# Shaping a nanobody's interface with a DUF7344 protein

The target was a DUF7344 domain-containing protein from Natrialbaceae.

Target sequence: MSDATGELDTVLELCRVEHRRIVLAILLKDRRALTLNDLTKEIVRHNHRMSITDVPSETVSRIHLSVVHQHVPKLADAKVITYDRERQLVEPTDRLDGLESSLSTIIGLDSDLDILDTG

Starting nanobody, numbered sequentially along the chain: QVQLQESGGGLVQPGGSLRLSCAASGRTSSIDAMSWFRQAPGKEREFVAVAAWRSDVTFYADSVQGRFTVSRDDAKNTVYLQMNSLKPEDTAVYYCAIERLSPSGLLYDYWGQGTQVTVSS

Folding the sequences together gives this model.
Amino acid sequence: MSDATGELDTVLELCRVEHRRIVLAILLKDRRALTLNDLTKEIVRHNHRMSITDVPSETVSRIHLSVVHQHVPKLADAKVITYDRERQLVEPTDRLDGLESSLSTIIGLDSDLDILDTG
Amino acid sequence: QVQLQESGGGLVQPGGSLRLSCAASGRTSSIDAMSWFRQAPGKEREFVAVAAWRSDVTFYADSVQGRFTVSRDDAKNTVYLQMNSLKPEDTAVYYCAIERLSPSGLLYDYWGQGTQVTVSS
Repeated sequence: MSDATGELDTVLELCRVEHRRIVLAILLKDRRALTLNDLTKEIVRHNHRMSITDVPSETVSRIHLSVVHQHVPKLADAKVITYDRERQLVEPTDRLDGLESSLSTIIGLDSDLDILDTG
Repeated sequence: QVQLQESGGGLVQPGGSLRLSCAASGRTSSIDAMSWFRQAPGKEREFVAVAAWRSDVTFYADSVQGRFTVSRDDAKNTVYLQMNSLKPEDTAVYYCAIERLSPSGLLYDYWGQGTQVTVSS
């Protein structure tokens, strides 16, 4: 018997923050290991429409710090990723796959996220 | 290019407080954040807290949330770690480090020498 209330709370908490939705979207699309830098670049690309080197360094640093110290820990605590600190790699888990329908539905409500919207 | 100098460590009783300082000198314009790590004997170095450079963004490890506060004095290029309600588990060498974002990932190129914090009766 699944804990649908606990699972819903998890999905809603993971999706509460826009940058975390972007991270979840790219992980669901690519289904492979991604570096911390890959995740930062995707957030910058999505929010600023330019290369990471053209965005003010302070803005990039704030985004990167939130990925490293807030978003990755939250996702790892929810067991939807594993994080290898030495290689700086984030890897999706089977639990992420199991939550895909719920996550995609909520992420899809944000019409500005083009990572999942290919059509 | 950047030198880091920690100070403020010492021996304290459980429940006590200490304030660590980390002063940066040299080429500070490339700093994205200054962070605190700690390493107890026989354990891996672990993240404690970070303060973004030139913004109010801070993050804390769960084990210190609510007890430790990181702050910054931009005029002195110095970051502080205020440690309250200290526990024996907080005993470690505390290091400050510079965090920099580069095209190849997150870099911790510059570390201080470390300062010992010992919490015991």

All structures and binding effects described here were computed, and only experiments could confirm them.

## CDR3 and CDR2 against the target's helical face

The first design, L106->E in the binder's CDR3, was predicted to bind more weakly than the starting nanobody. L106 had rested against target H64 and V68, with a backbone hydrogen bond to target Q88. The variant could not be placed reliably, so its contacts were unknown, but a charged carboxylate probably suited this partly nonpolar patch poorly.

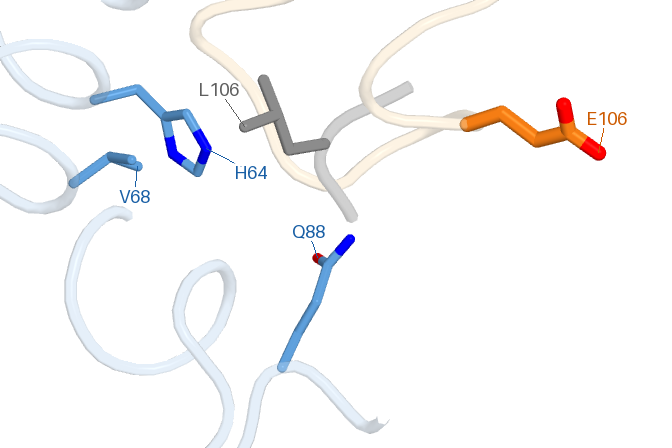
L106->E overlaid on the earlier pose, with the old side chain gray, the new one orange, and target H64, V68 and Q88 blue. Only one of the repeated predictions is pictured each time, with dashes for its possible hydrogen bonds; the description keeps to bonds found in a majority of the models.

With F59->N + Y108->D, in CDR2 and CDR3, the modelled interaction got much weaker. F59 had spread its ring across target L65, S66, H69 and Q70, whereas Y108 only grazed H69. No dependable pose emerged. Losing the broad aromatic contact at 59 seemed the likelier cause, although the two mutations were not separated.

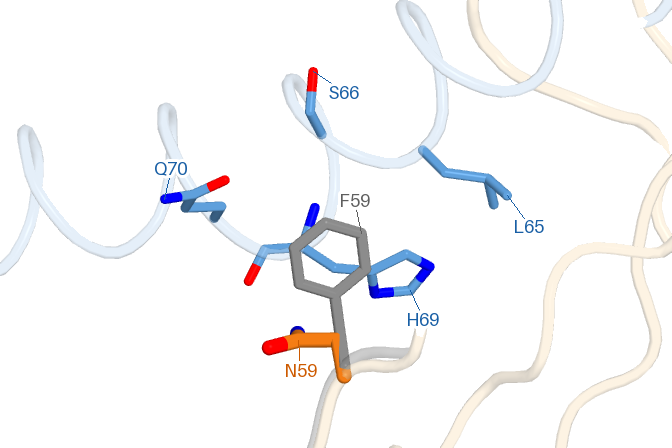
F59->N overlaid on the earlier pose beside target L65, S66, H69 and Q70.

S55->Y, in CDR2, was predicted to impair binding. The small serine had sat against target R62. Tyrosine can stack on arginine, but this variant's placement was uncertain, and there may have been too little room for a ring.

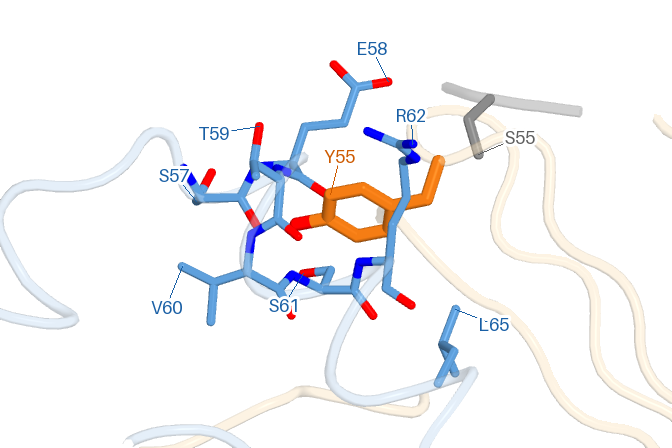
S55->Y overlaid on the earlier pose near target E58, S61, R62 and L65.

The CDR3 mutation E99->L was predicted to be harmful. E99 had formed a hydrogen bond with target H69, which a leucine side chain cannot do. The model found no convincing pose, suggesting that this polar contact helped to position the binder.

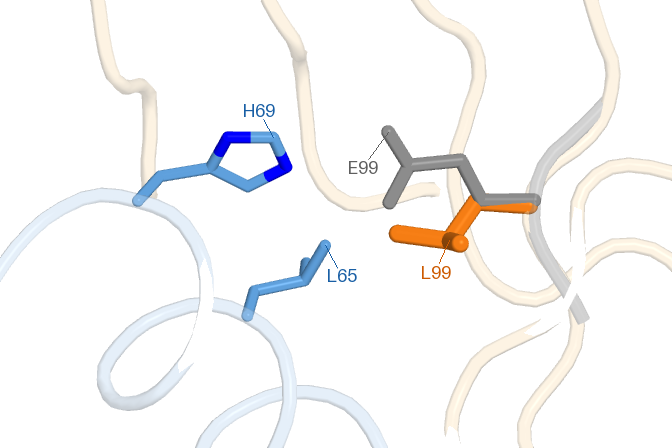
E99->L overlaid on the earlier pose beside target L65 and H69.

L101->T + P103->T + S104->R, all in CDR3, gave a design predicted to bind far more weakly. L101 had lain against target V60 and H64, the P103 backbone had hydrogen-bonded to target N37, and S104 had brushed that same asparagine. Without a reliable pose, lost nonpolar surface, a looser loop and a bulky new charge all remained possible causes.

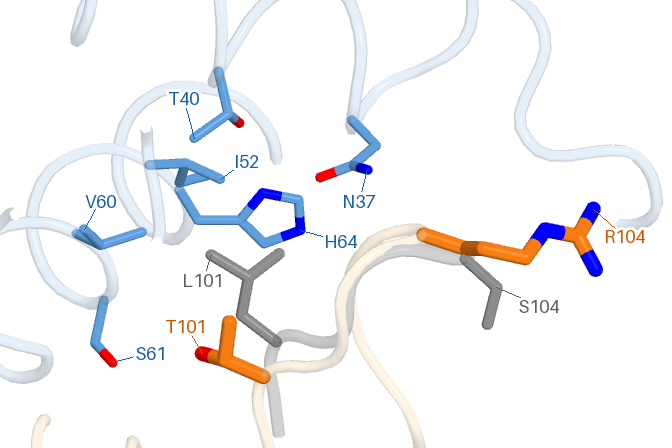
L101->T and S104->R overlaid on the earlier pose near target N37, T40, V60 and H64.

Pairing A52->P + L101->I, in CDR2 and CDR3, weakened the modelled interaction, leaving the starting nanobody as the current lead. A52 had only just reached target L65, and the new contacts could not be established. Proline may have strained CDR2, or isoleucine, which branches near the backbone, may have fitted target V60 and H64 less well than leucine.

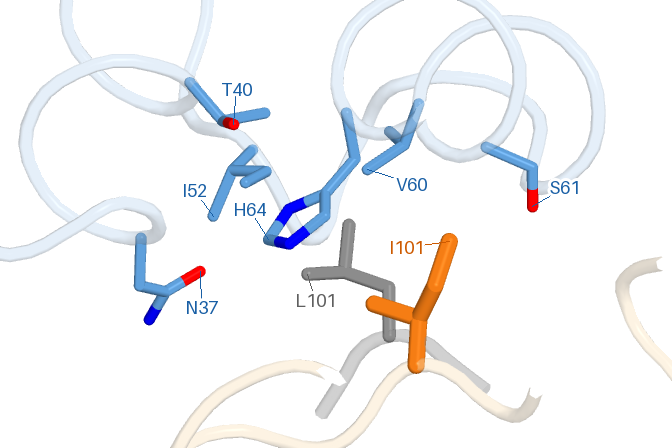
L101->I with target V60, S61, H64 and neighboring residues.

L101->F, on its own, was predicted to improve binding. Where leucine had met target V60 and H64, phenylalanine lay against S61, H64 and L65. The binder's S104 gained backbone-to-backbone hydrogen bonds with target L36 and N37, and its G105 backbone bonded to target H64, although D32 lost its hydrogen bond to target S61. The larger, flat ring apparently seated CDR3 better along the helix. This design became the current lead.

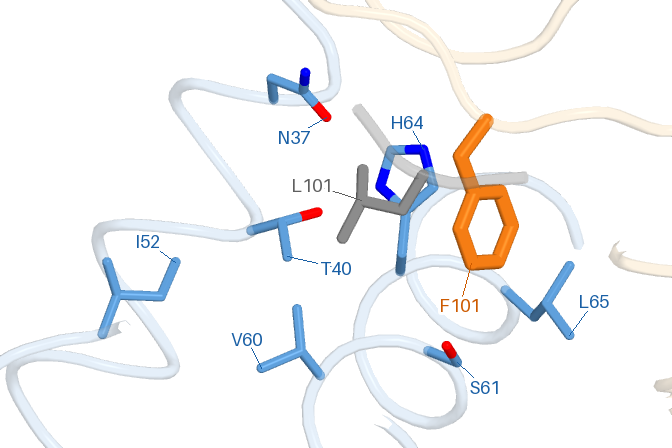
L101->F among target N37, V60, S61, H64 and L65.

## CDR1, the flank of CDR3 and the patch around target H69

The modelled interaction got stronger with T28->I + L106->T + D109->R, and all three mutations were carried forward. Position 28, in CDR1, had no lasting target contact before or after. In CDR3, T106 gave up leucine's contacts and merely skimmed target Q88, while R109 came lightly against target V68 and H69, where aspartate had made no stable contact.

Elsewhere, binder D32 regained its bond to target S61, and F101 exchanged target S61 for V68. The S104 backbone gained a hydrogen bond to target N37 but lost the one to L36, and P103 lost its bond to N37. No single mutation could be credited, but leucine at 106 was evidently dispensable in this combination.

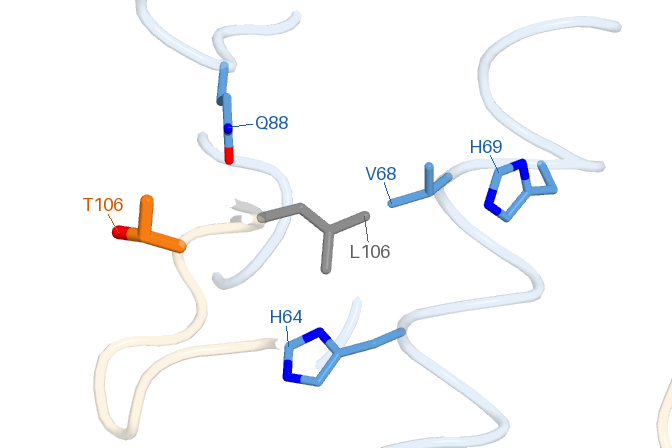
L106->T beside target H64, V68, H69 and Q88.

A design with D32->M in CDR1 was predicted to bind more weakly than the current lead. Methionine still touched target S61 but lacked aspartate's hydrogen bond, and binder F101 slipped off target V68. The serine seemed to prefer a polar partner.

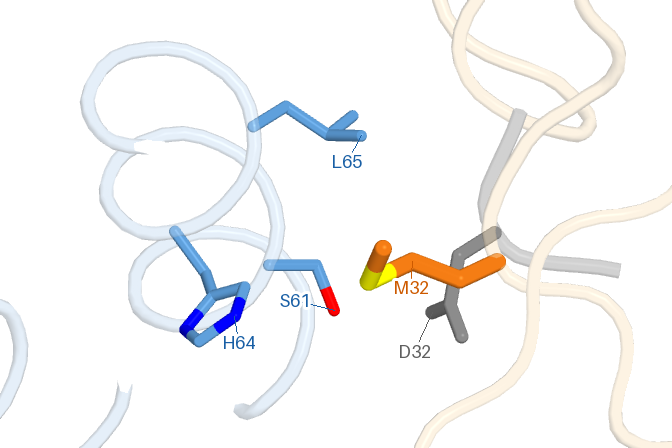
D32->M near target S61, H64 and L65.

V50->Q, in CDR2, was predicted to be very harmful. Valine had pressed against target H69, and the variant had no trustworthy pose. A longer, polar side chain plausibly disrupted a compact patch where binder F47, F59 and E99 had also met this histidine in the starting complex.

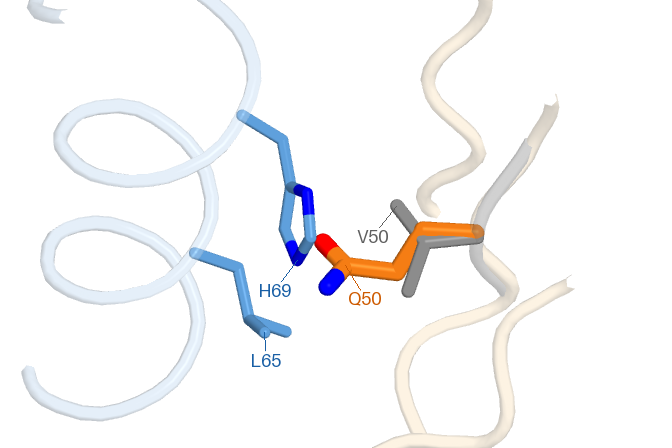
V50->Q overlaid on the earlier pose beside target L65 and H69.

The CDR3 pair G105->L + T106->S was predicted to impair binding. Glycine had made only glancing contact with target N37, H64 and Q88, whereas leucine settled against N37, T40, V60 and H64 and bonded to H64 through its backbone. S106, like threonine, just reached target Q88, and F101 moved from target V68 back to S61. The richer contacts did not explain the outcome, though the loop may have needed glycine's flexibility.

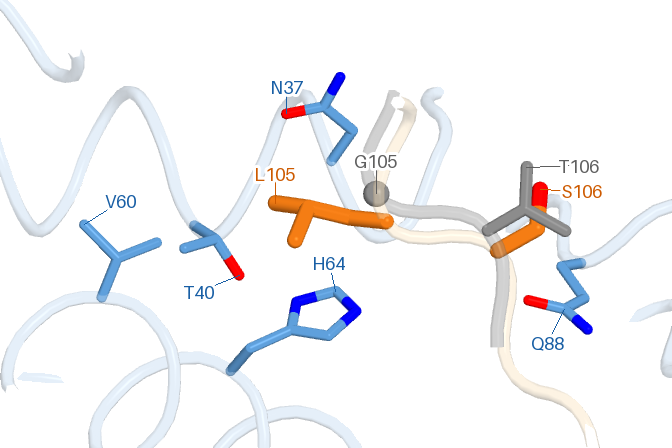
G105->L + T106->S with target N37, T40, V60, H64 and Q88.

With D32->I + A33->V + V50->T, spanning CDR1 and CDR2, the modelled interaction became far weaker. The original residues had engaged target S61, L65 and H69, respectively, and their replacements could not be located with confidence. Removing a hydrogen bond, crowding L65 and putting a hydroxyl in place of a methyl could each have contributed.

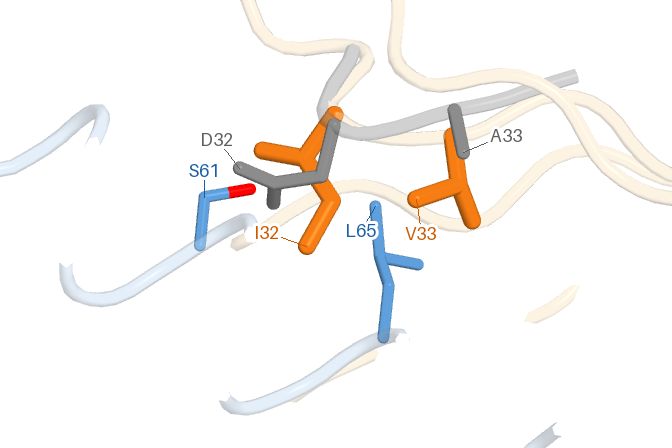
D32->I and A33->V overlaid on the earlier pose near target S61 and L65.

## Around target R62 and L65, and the edge of CDR3

V57->A, in CDR2, was predicted to be helpful and joined the current lead. Both valine and alanine lay against target R62, so the contacts offered no clear explanation. The smaller side chain may simply have accommodated the long arginine more easily.

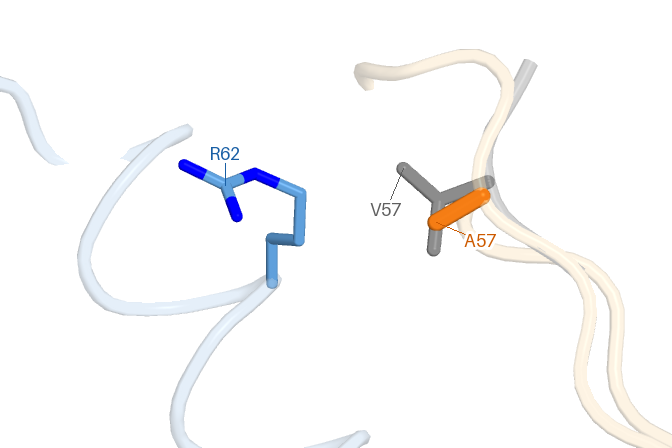
V57->A beside target R62.

Y108->I, in CDR3, was predicted to be harmless but brought no gain, so tyrosine stayed. Neither side chain kept in contact with the target, consistent with a position that now lay outside the interface.

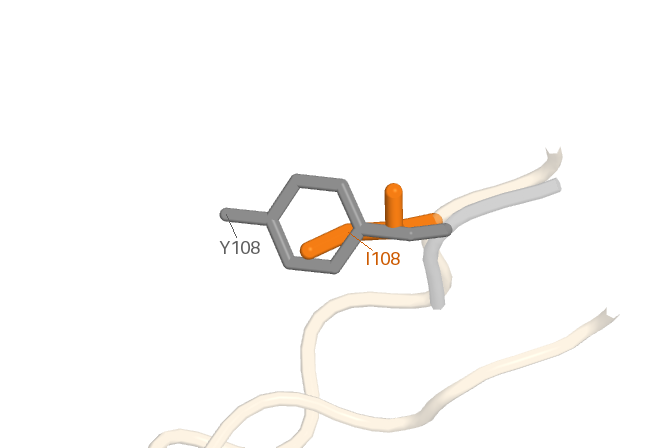
Y108->I, with no target residue close enough to be drawn.

A52->V, in CDR2, made the modelled interaction weaker. Valine leaned on target R62 and L65, where alanine had scarcely reached L65. However, binder E99 lost its packing against target H69, as did F101 against V68. The extra bulk may have improved the local fit at the expense of CDR3.

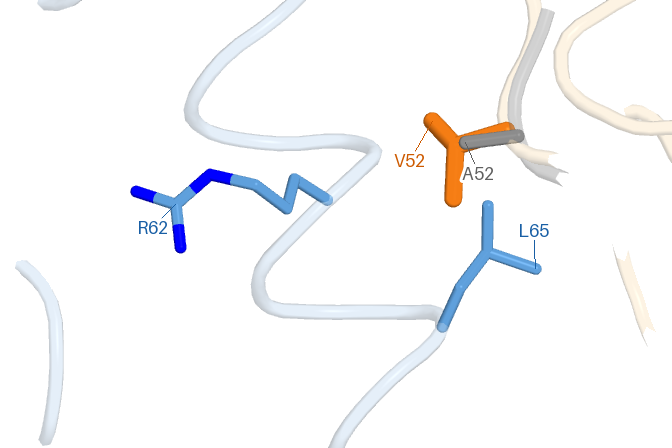
A52->V beside target R62 and L65.

The design with A33->G + A52->V, in CDR1 and CDR2, was predicted to bind more tightly than the current lead and replaced it. G33 only brushed target L65, against which alanine had packed, while V52 covered S61, R62 and L65. Binder D32, V50 and F59 gained packing against target S61, L65 and R62, respectively, although F101 again left V68.

Because valine alone had been unfavorable, glycine made the difference, perhaps by clearing room near target L65. Glycine was never tried alone, so whether it needed the valine remained open.

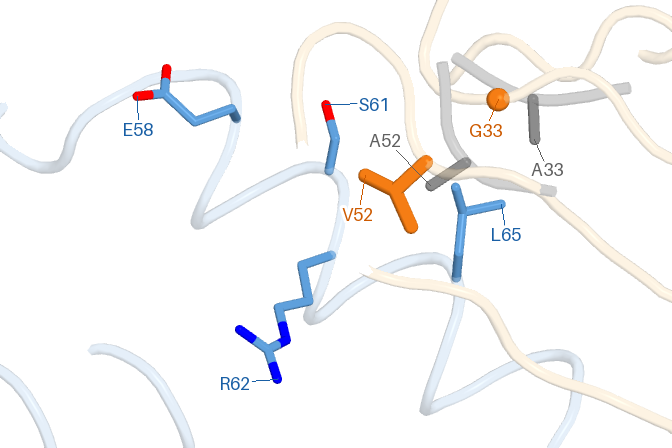
A33->G + A52->V with target E58, S61, R62 and L65.

## The whole interface

That last design was the best overall and was predicted to bind far more tightly than the starting nanobody. It carried T28->I + A33->G + A52->V + V57->A + L101->F + L106->T + D109->R.

Final sequence: QVQLQESGGGLVQPGGSLRLSCAASGRISSIDGMSWFRQAPGKEREFVAVAVWRSDATFYADSVQGRFTVSRDDAKNTVYLQMNSLKPEDTAVYYCAIERFSPSGTLYRYWGQGTQVTVSS

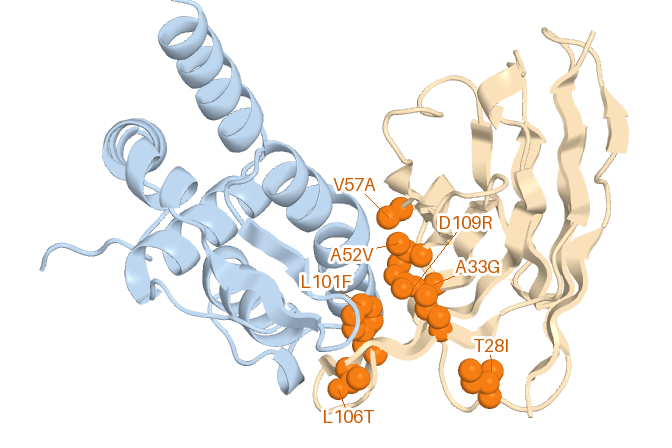
The final complex, with the target pale blue, the binder pale orange and the changed side chains as orange spheres.

In this confidently modelled complex, binder V50, V52, F59, E99 and F101 surrounded target L65, while F37, F47, V50 and E99 met target H69. The framework added a salt bridge from D62 to target K74 and a backbone hydrogen bond from Y60 to target Q70. In CDR3, L107 rested on target V68, and the S104 and L107 backbones bonded to target N37 and Q88, respectively.

The predictions favored a binder with aromatic rings at 101 and probably 59, a compact nonpolar residue at 50, and hydrogen-bonding carboxylates at 32 and 99 for target S61 and H69. They preferred small side chains at 55 and 57 beside target R62, and accepted valine at 52 only alongside glycine at 33. They argued against glutamate at 106, glutamine at 50, tyrosine at 55 and nonpolar replacements at 32 or 99, and against adding bulk merely to make more contacts.